Biochemist: The site on this calponin-homology (CH) domain-containing protein mixes acidic side chains with hydrophobic ones, across helices and loops. How does a nanobody cover the greasy parts without burying charges unpaired?

The target is: MAARTNMFKQMDRVNSSTSPRLMNPNSIKDALLRWVQSRIQGYPNVNVTNFSSSWADGMAFCALIHRFAPDAFDFNKLDAKNRRQNFELAFRVAEEHGICPLLEVDDMILMGDRPDWKCVFTYVQCFYKQFRDHP

The starting nanobody is: QVQLVEYGGGSVQAGGYLRLSCVASGSISSIFRMGWYRQAPGKERELVASIYIAGFTIYADSVKGRFTISRDNAKNTVYLQMNSLKPEDTAVYYCAARPRFSRSSKYWGQGTQVTVSS

The two are predicted to dock like this:
């Protein structure tokens, strides 16, 4: 609920008369996806194309938080096979940097290769809300 | 603070059913996710099912199709309907939650025993 509100506020400048498409759920989802892709550009072996399978091994979460907290850990020492460790690291560092801990590591592990996209999307919106003014 | 109390445990024969409830004190609207876990004797505590405030549900493979998690926000209660019970489901069942606005650890209930006999 709260995570979707910020995306709707971004549409205030555009909503005056041009296109209602910018307010639909697919436009908000695409805008957040593009923001993530922009912020993690240059991170090796991380290719975010959705809010489900792209996040299943925890590496995308690690890349995203590392972009905003580069001194918190060495990204290059991570292994995509260590999924639980990756989630634990990313979610802990995110919480230390003000991200509300909405998504549980146990749930990501249980969901496996196709995590529920709404759960991931909602949590990633918290990253946007926290870091939208970060260079 | 959130306090969690589990109800509805008991003994049943294999093939039977039970419904567990987890009643939360405090505002349940401040709890984004609640989960049911279980711990059999000599085993690690394991996640069984979770439900998010938006109604999303997640299940362990061992219980899919047999267990259903649901949520009643008006009663601050989360339920676990357990059908087609097997002896392997015998465990202490716990509910757990983390308050949405708190940086504190997960809160756990005291647990309720479920025993499924052959």
């Amino acid at each position: 609920m709260a995570a979707r509100t910020n995306m709707f506020k971004q549409m205030d400048r555009v909503n005056s008369s041009t296109s209602p498409r910018l307010m639909n759920p697919n436009s908000i989802k695409d805008a957040l996806l593009r923001w993530v892709q922009s912020r993690i550009q240059g991170y090796p072996n991380v290719n975010v194309t959705n809010f489900s399978s792209s996040w299943a091994d925890g590496m995308a979460f690690c890349a995203l938080i590392h972009r905003f907290a580069p001194d918190a850990f060495d990204f290059n020492k991570l292994d995509a096979k260590n999924r639980r460790q990756n989630f634990e690291l990313a979610f802990r560092v995110a919480e230390e940097h003000g991200i509300c801990p909405l998504l549980e590591v146990d749930d990501m592990i249980l969901m496996g290769d196709r995590p529920d996209w709404k759960c991931v999307f909602t949590y990633v919106q918290c990253f946007y809300k926290q870091f939208r003014d970060h260079p | 603070q959130v306090q969690l109390v589990e109800y509805g445990g008991g003994s049943v024969q294999a093939g039977g059913y039970l419904r567990l409830s987890c009643v939360a004190s405090g505002s349940i609207s401040s709890i984004f996710r609640m989960g049911w876990y279980r711990q059999a004797p000599g085993k690690e505590r394991e996640l069984v099912a979770s439900i998010y405030i938006a109604g999303f549900t997640i299940y362990a493979d061992s219980v899919k199709g047999r267990f259903t998690i649901s949520r009643d926000n008006a009663k601050n209660t989360v339920y676990l309907q357990m059908n087609s019970l097997k002896p392997e489901d015998t465990a202490v069942y716990y509910c757990a939650a983390r308050p949405r606005f708190s940086r504190s650890s997960k809160y756990w209930g005291q647990g309720t025993q479920v025993t499924v006999s052959s």

Structural biologist: The structures and binding outcomes here are all computed predictions, not measurements. Numbering is sequential along each chain, with no antibody scheme. Each round modifies the best design so far, the reference.

Biochemist: What does R98Y in CDR3 do?

Structural biologist: The model makes binding far less likely. Binder R98 formed a salt bridge with target E104, which tyrosine cannot do, and the variant has no reliable placement. The starting design remains the reference.

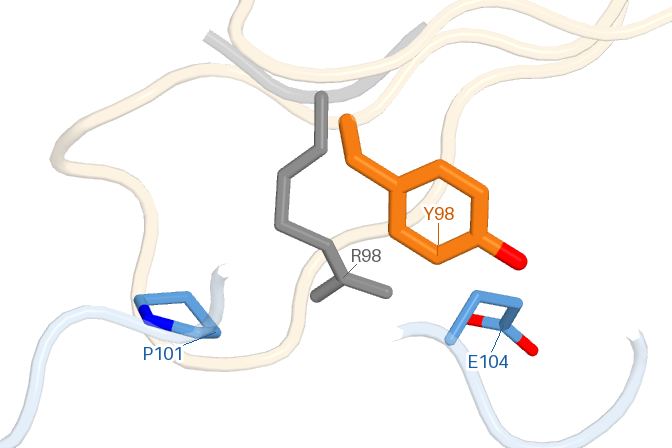
R98Y near target P101 and E104, with the old side chain gray, the new one orange and target residues blue. In every panel, a dashed line is a polar contact in that particular model; the text follows the consensus of the predictions, so the two can differ.

Biochemist: And F32L, S50R and I58N together?

Structural biologist: Far less likely to bind, by the model. Binder F32 lay against target L102, S50 hydrogen-bonded to target D107, and I58 covered target D107, L110 and M111. No convincing complex emerges, and no single replacement can be blamed.

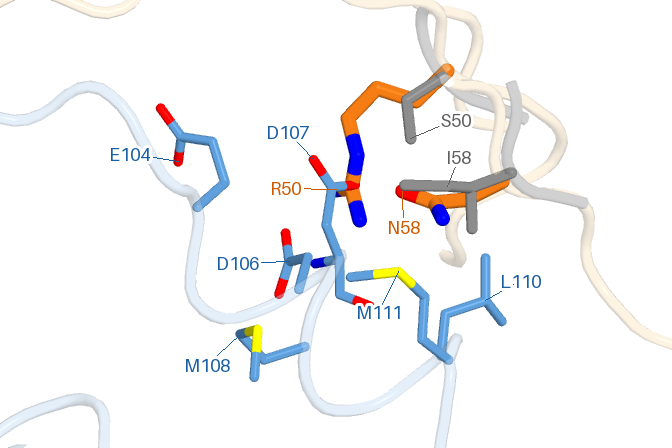
I58N and S50R, overlaid on the earlier pose near target D107, L110 and M111.

Biochemist: What about Y59F with S102Q?

Structural biologist: Predicted binding is about as likely, so neither is kept. Before and after, these positions only graze target L110 and P101, respectively. The nanobody shifts, trading its polar bonds to target D106 for contacts with target G98, P101 and E104.

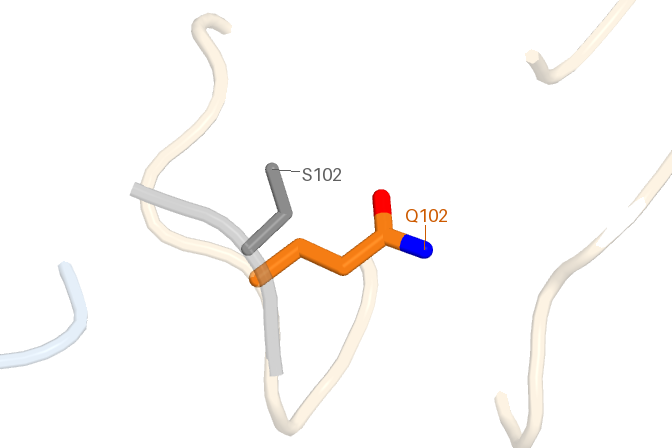
S102Q, with the old binder overlaid on the new pose.

Biochemist: How do F32R, S50T and I58K fare?

Structural biologist: They leave binding far less likely in the model, with no dependable pose. Two hydrophobic side chains that touched target L102, L110 and M111 become charged, which may be costly, though threonine could also disturb the hydrogen bond to target D107.

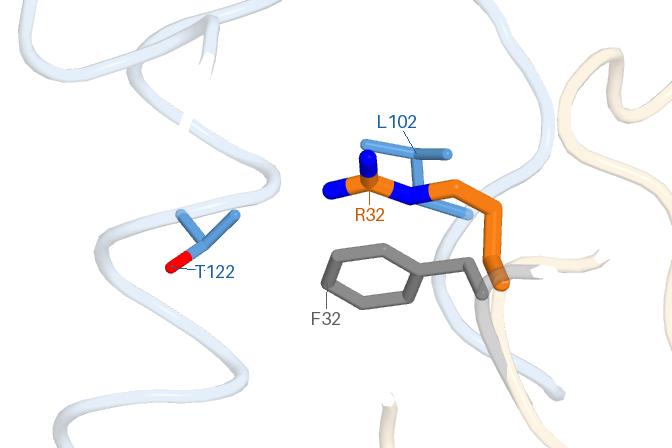
F32R, overlaid on the earlier pose near target L102 and T122.

Biochemist: And S102K alone?

Structural biologist: The predicted chance of binding hardly moves, and the reference stands. Serine brushed target P101, and lysine merely brushes target E95, forming no steady salt bridge.

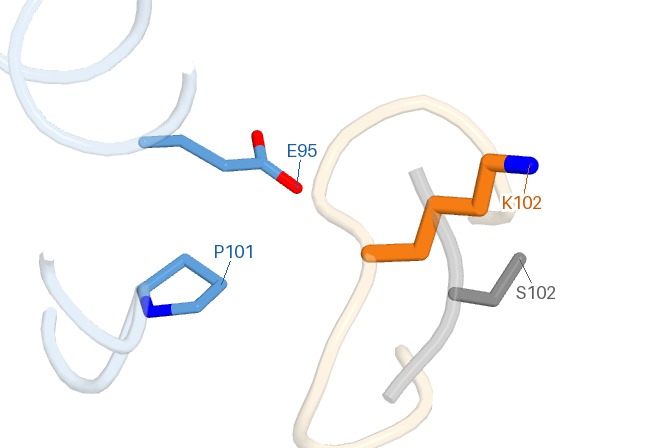
S102K near target E95 and P101, with the old binder overlaid on the new pose.

Biochemist: What comes of I58V, R100L and R103F?

Structural biologist: This design is more likely to bind, by the model, and becomes the reference. Binder V58 keeps isoleucine's contacts. The two CDR3 arginines scarcely engaged the target, whereas L100 rests on target L102 and F103 on target G98, I99 and C100. Hydrophobic coverage of that loop plausibly helps, but no replacement is isolated.

The pose also shifts. Binder R98 exchanges its salt bridge for a hydrogen bond to the backbone of target P101. Binder Y37 and K106 lose their bonds to target D106, and K106 now meets target E104.

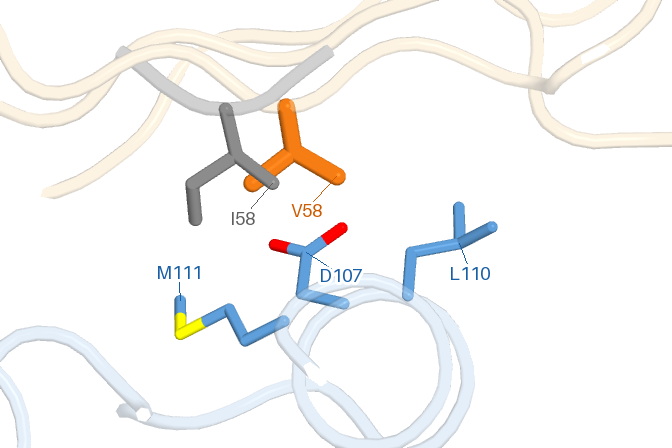
I58V beside target D107, L110 and M111.

Biochemist: What about Y52N and F56L in CDR2?

Structural biologist: Binding becomes far less likely, the model predicts, and both are dropped. Binder Y52 hydrogen-bonded to target D107 and touched target M111 and C119, while F56 lay on target M111 and D116. The variant finds no trustworthy pose, suggesting that at least one ring matters.

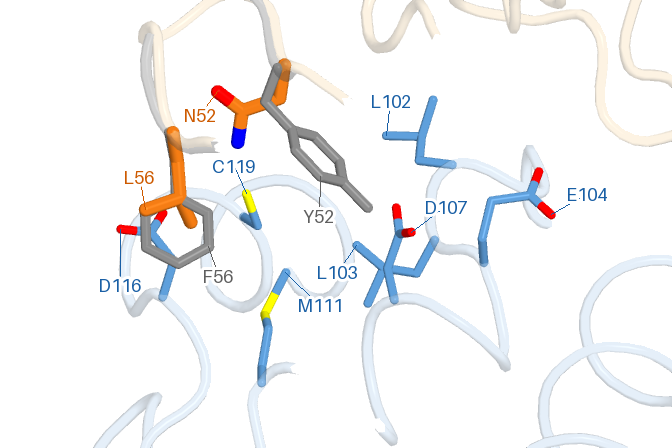
Y52N and F56L, overlaid on the earlier pose near target D107, M111, D116 and C119.

Biochemist: And R33D in CDR1?

Structural biologist: By the model, it is far less likely to bind, so arginine stays. Binder R33 formed a salt bridge with target D107 and leaned on target E104. Aspartate probably repels both, and no credible complex is predicted.

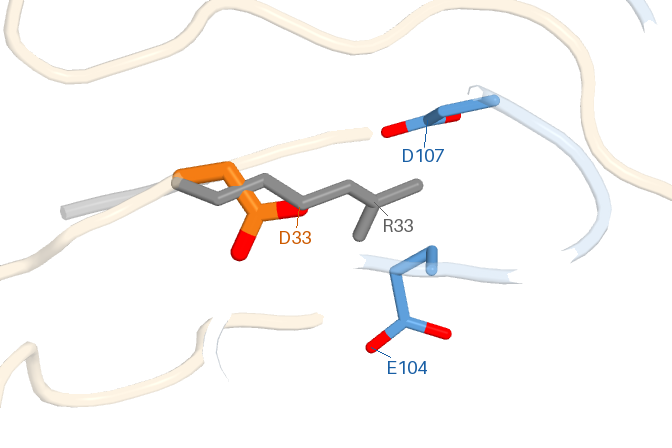
R33D, overlaid on the earlier pose near target E104 and D107.

Biochemist: What does A54Q do?

Structural biologist: It makes predicted binding more likely and joins the reference. Alanine hardly reached target K118, but the longer glutamine settles against it, which may explain the gain. Elsewhere, binder F101 picks up target M7, and binder L47 leaves target D106.

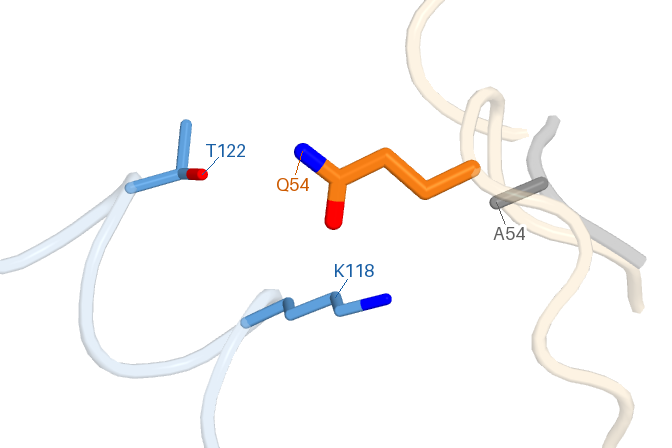
A54Q near target K118 and T122.

Biochemist: Then Q54H with S104E?

Structural biologist: More likely to bind, says the model, and both enter the reference. Binder H54 keeps the contact with target K118 and adds packing and a hydrogen bond to target D116. Binder F101 moves from target M7 to C126. Binder position 104 has no lasting contact either way, so its share is unclear.

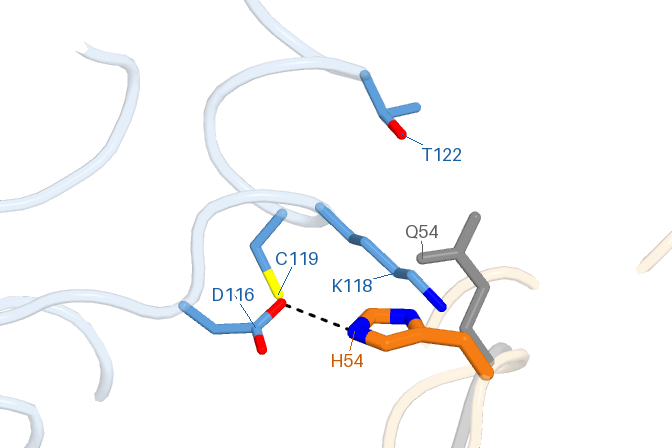
Q54H near target D116, K118 and C119.

Biochemist: How about F103Y?

Structural biologist: The model finds binding about equally likely, so phenylalanine stays. Tyrosine covers the same target G98, I99 and C100, adding a hydrogen bond to the backbone of that glycine without evident benefit.

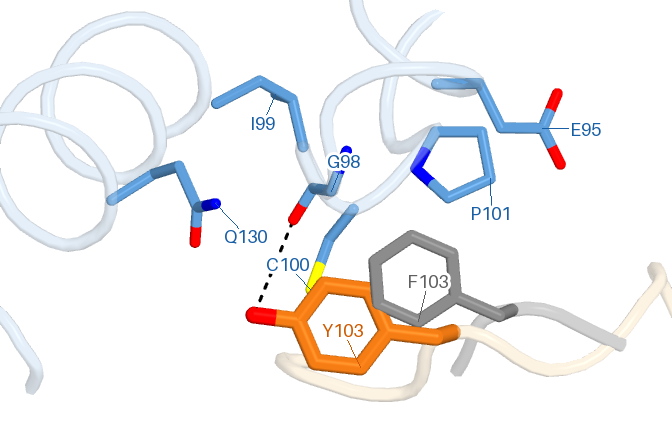
F103Y beside target G98, I99 and C100.

Biochemist: And F32I?

Structural biologist: That variant is predicted less likely to bind and is set aside. Binder F32 spanned target L102 and T122, whereas isoleucine reaches only L102. Other contacts rearrange too, but the ring's reach seems useful.

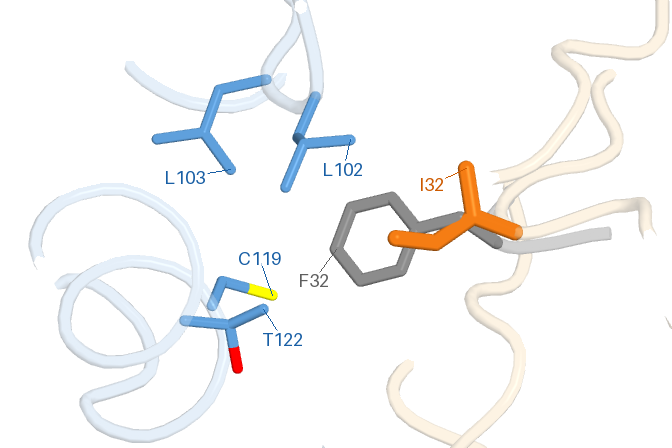
F32I near target L102 and T122.

Biochemist: What happens with Y59I and R98M?

Structural biologist: Binding is less likely, by the model, and the reference holds. Binder position 59 still only skims target L110. M98 touches target P101 and L102 but loses arginine's backbone hydrogen bond, a possible cause. Binder F103 also loses target I99.

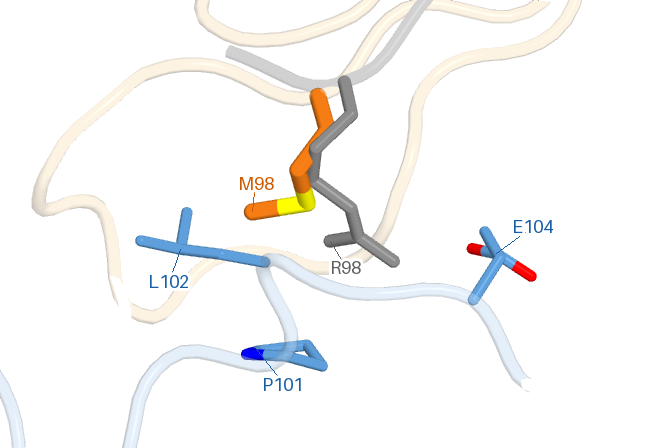
R98M near target P101, L102 and E104.

Biochemist: And H54M with F56K?

Structural biologist: The modelled likelihood of binding is essentially unchanged, so neither carries forward. Binder M54 gives up the hydrogen bond to target D116 but lies against target K118 and C119. K56 keeps phenylalanine's contacts and adds target C119, perhaps because its long chain substitutes for the ring.

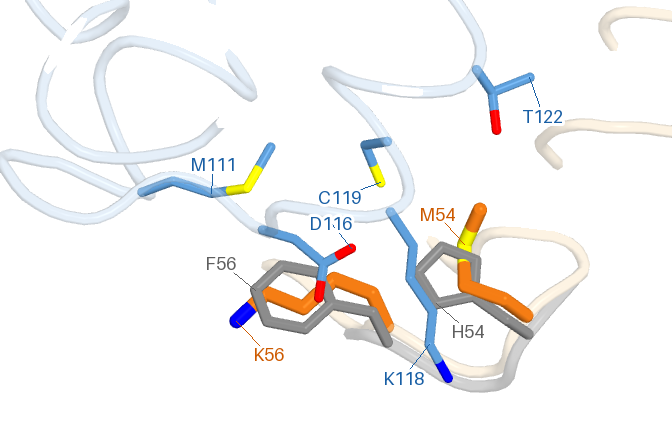
H54M and F56K near target M111, D116, K118 and C119.

Biochemist: What about S102A?

Structural biologist: About as likely to bind as the reference, by the model, and serine stays. Both side chains sit at the fringe of target C100 and P101.

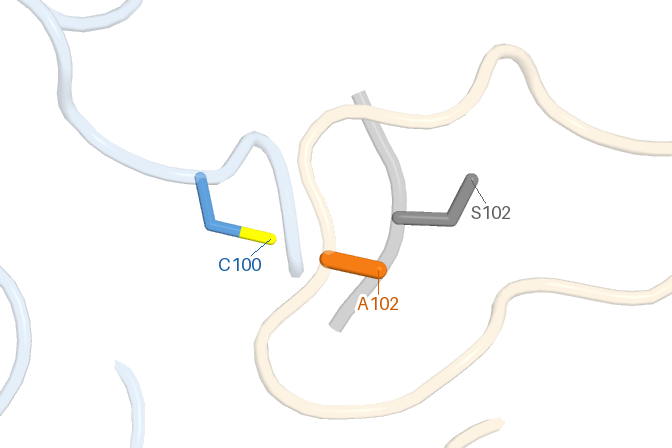
S102A near target C100.

Biochemist: How does the round with F56Y and R98F go?

Structural biologist: The model rates binding far less likely, and neither is adopted. Binder Y56 preserves the contacts with target M111 and D116. F98 leaves target P101 for E104, while binder K106 loses target E104 and F101 loses target C126. That points toward position 98, without isolating it.

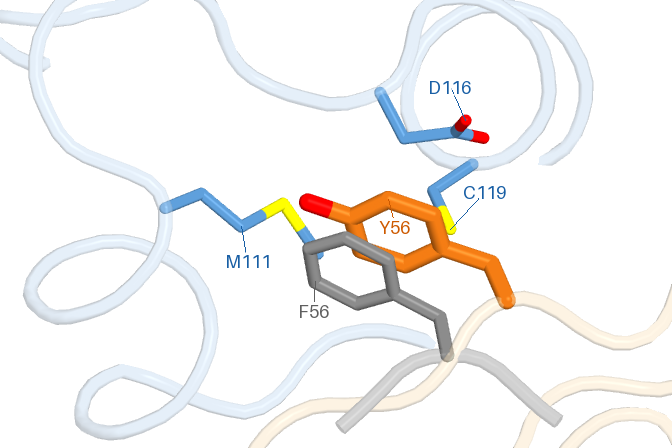
F56Y near target M111, D116 and C119.

Biochemist: And H54N with S102T?

Structural biologist: Less likely to bind in the prediction, so the reference is unchanged. Binder N54 retains the hydrogen bond to target D116 but loses the packing against target D116 and K118, while T102 remains peripheral. The hydrogen bond alone may be insufficient.

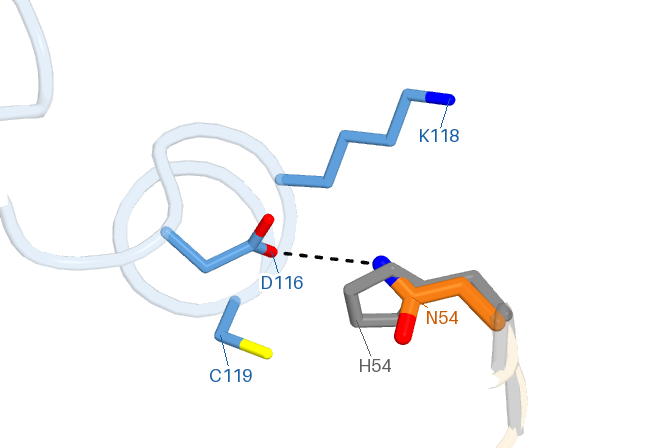
H54N near target D116, K118 and C119.

Biochemist: What of H54T, R98I and F101Y?

Structural biologist: Together they make predicted binding far less likely, and none is kept. Binder T54 touches target K118 but loses D116, I98 trades target P101 for L102 and E104, and Y101 stays on target C126. Two hydrogen bonds disappear, which may contribute.

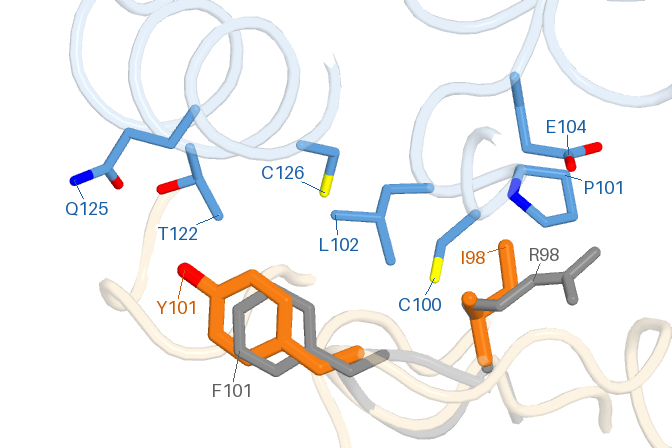
F101Y and R98I near target P101, L102, E104 and C126.

Biochemist: Which design comes out best overall?

Structural biologist: The one carrying A54H, I58V, R100L, R103F and S104E relative to the start. By the model, it is far more likely to bind than the starting nanobody, and its interface is confidently predicted.

Its sequence is: QVQLVEYGGGSVQAGGYLRLSCVASGSISSIFRMGWYRQAPGKERELVASIYIHGFTVYADSVKGRFTISRDNAKNTVYLQMNSLKPEDTAVYYCAARPLFSFESKYWGQGTQVTVSS

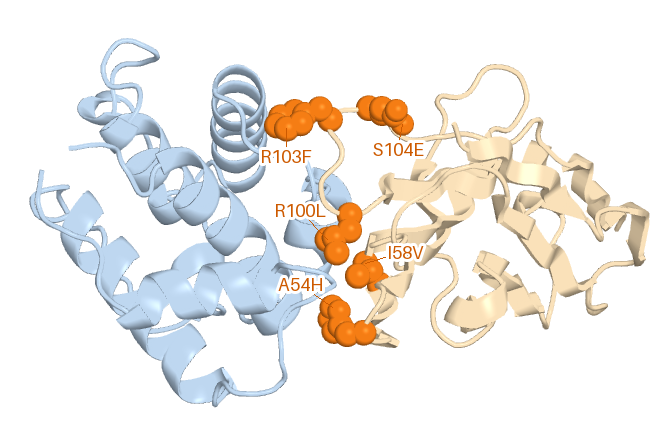
The final complex, with the target pale blue, the binder pale orange and side chains that differ from the start as orange spheres.

Biochemist: So what does this target want from a binder?

Structural biologist: The predictions favor polar partners for its acids, surrounded by hydrophobic packing. Binder R33, S50 and Y52 converge on target D107, and binder K106 pairs with target E104. Arginine is favored at binder position 98, where it donates a hydrogen bond to the backbone of target P101. Every variant lacking it fares worse, though only one changes it alone.

For packing, they favor phenylalanine at binder position 32, a branched hydrophobic residue at 58, and leucine at 100 together with an aromatic ring at 103 over the target loop. Binder position 54 seems to need a side chain that rests on target K118, while 102 tolerates several residues.

They disfavor an acid at binder position 33 and isoleucine at 32. With less certainty about the individual culprits, they also argue against putting charged or polar residues at 32 and 58, or removing the rings at 52 and 56 together.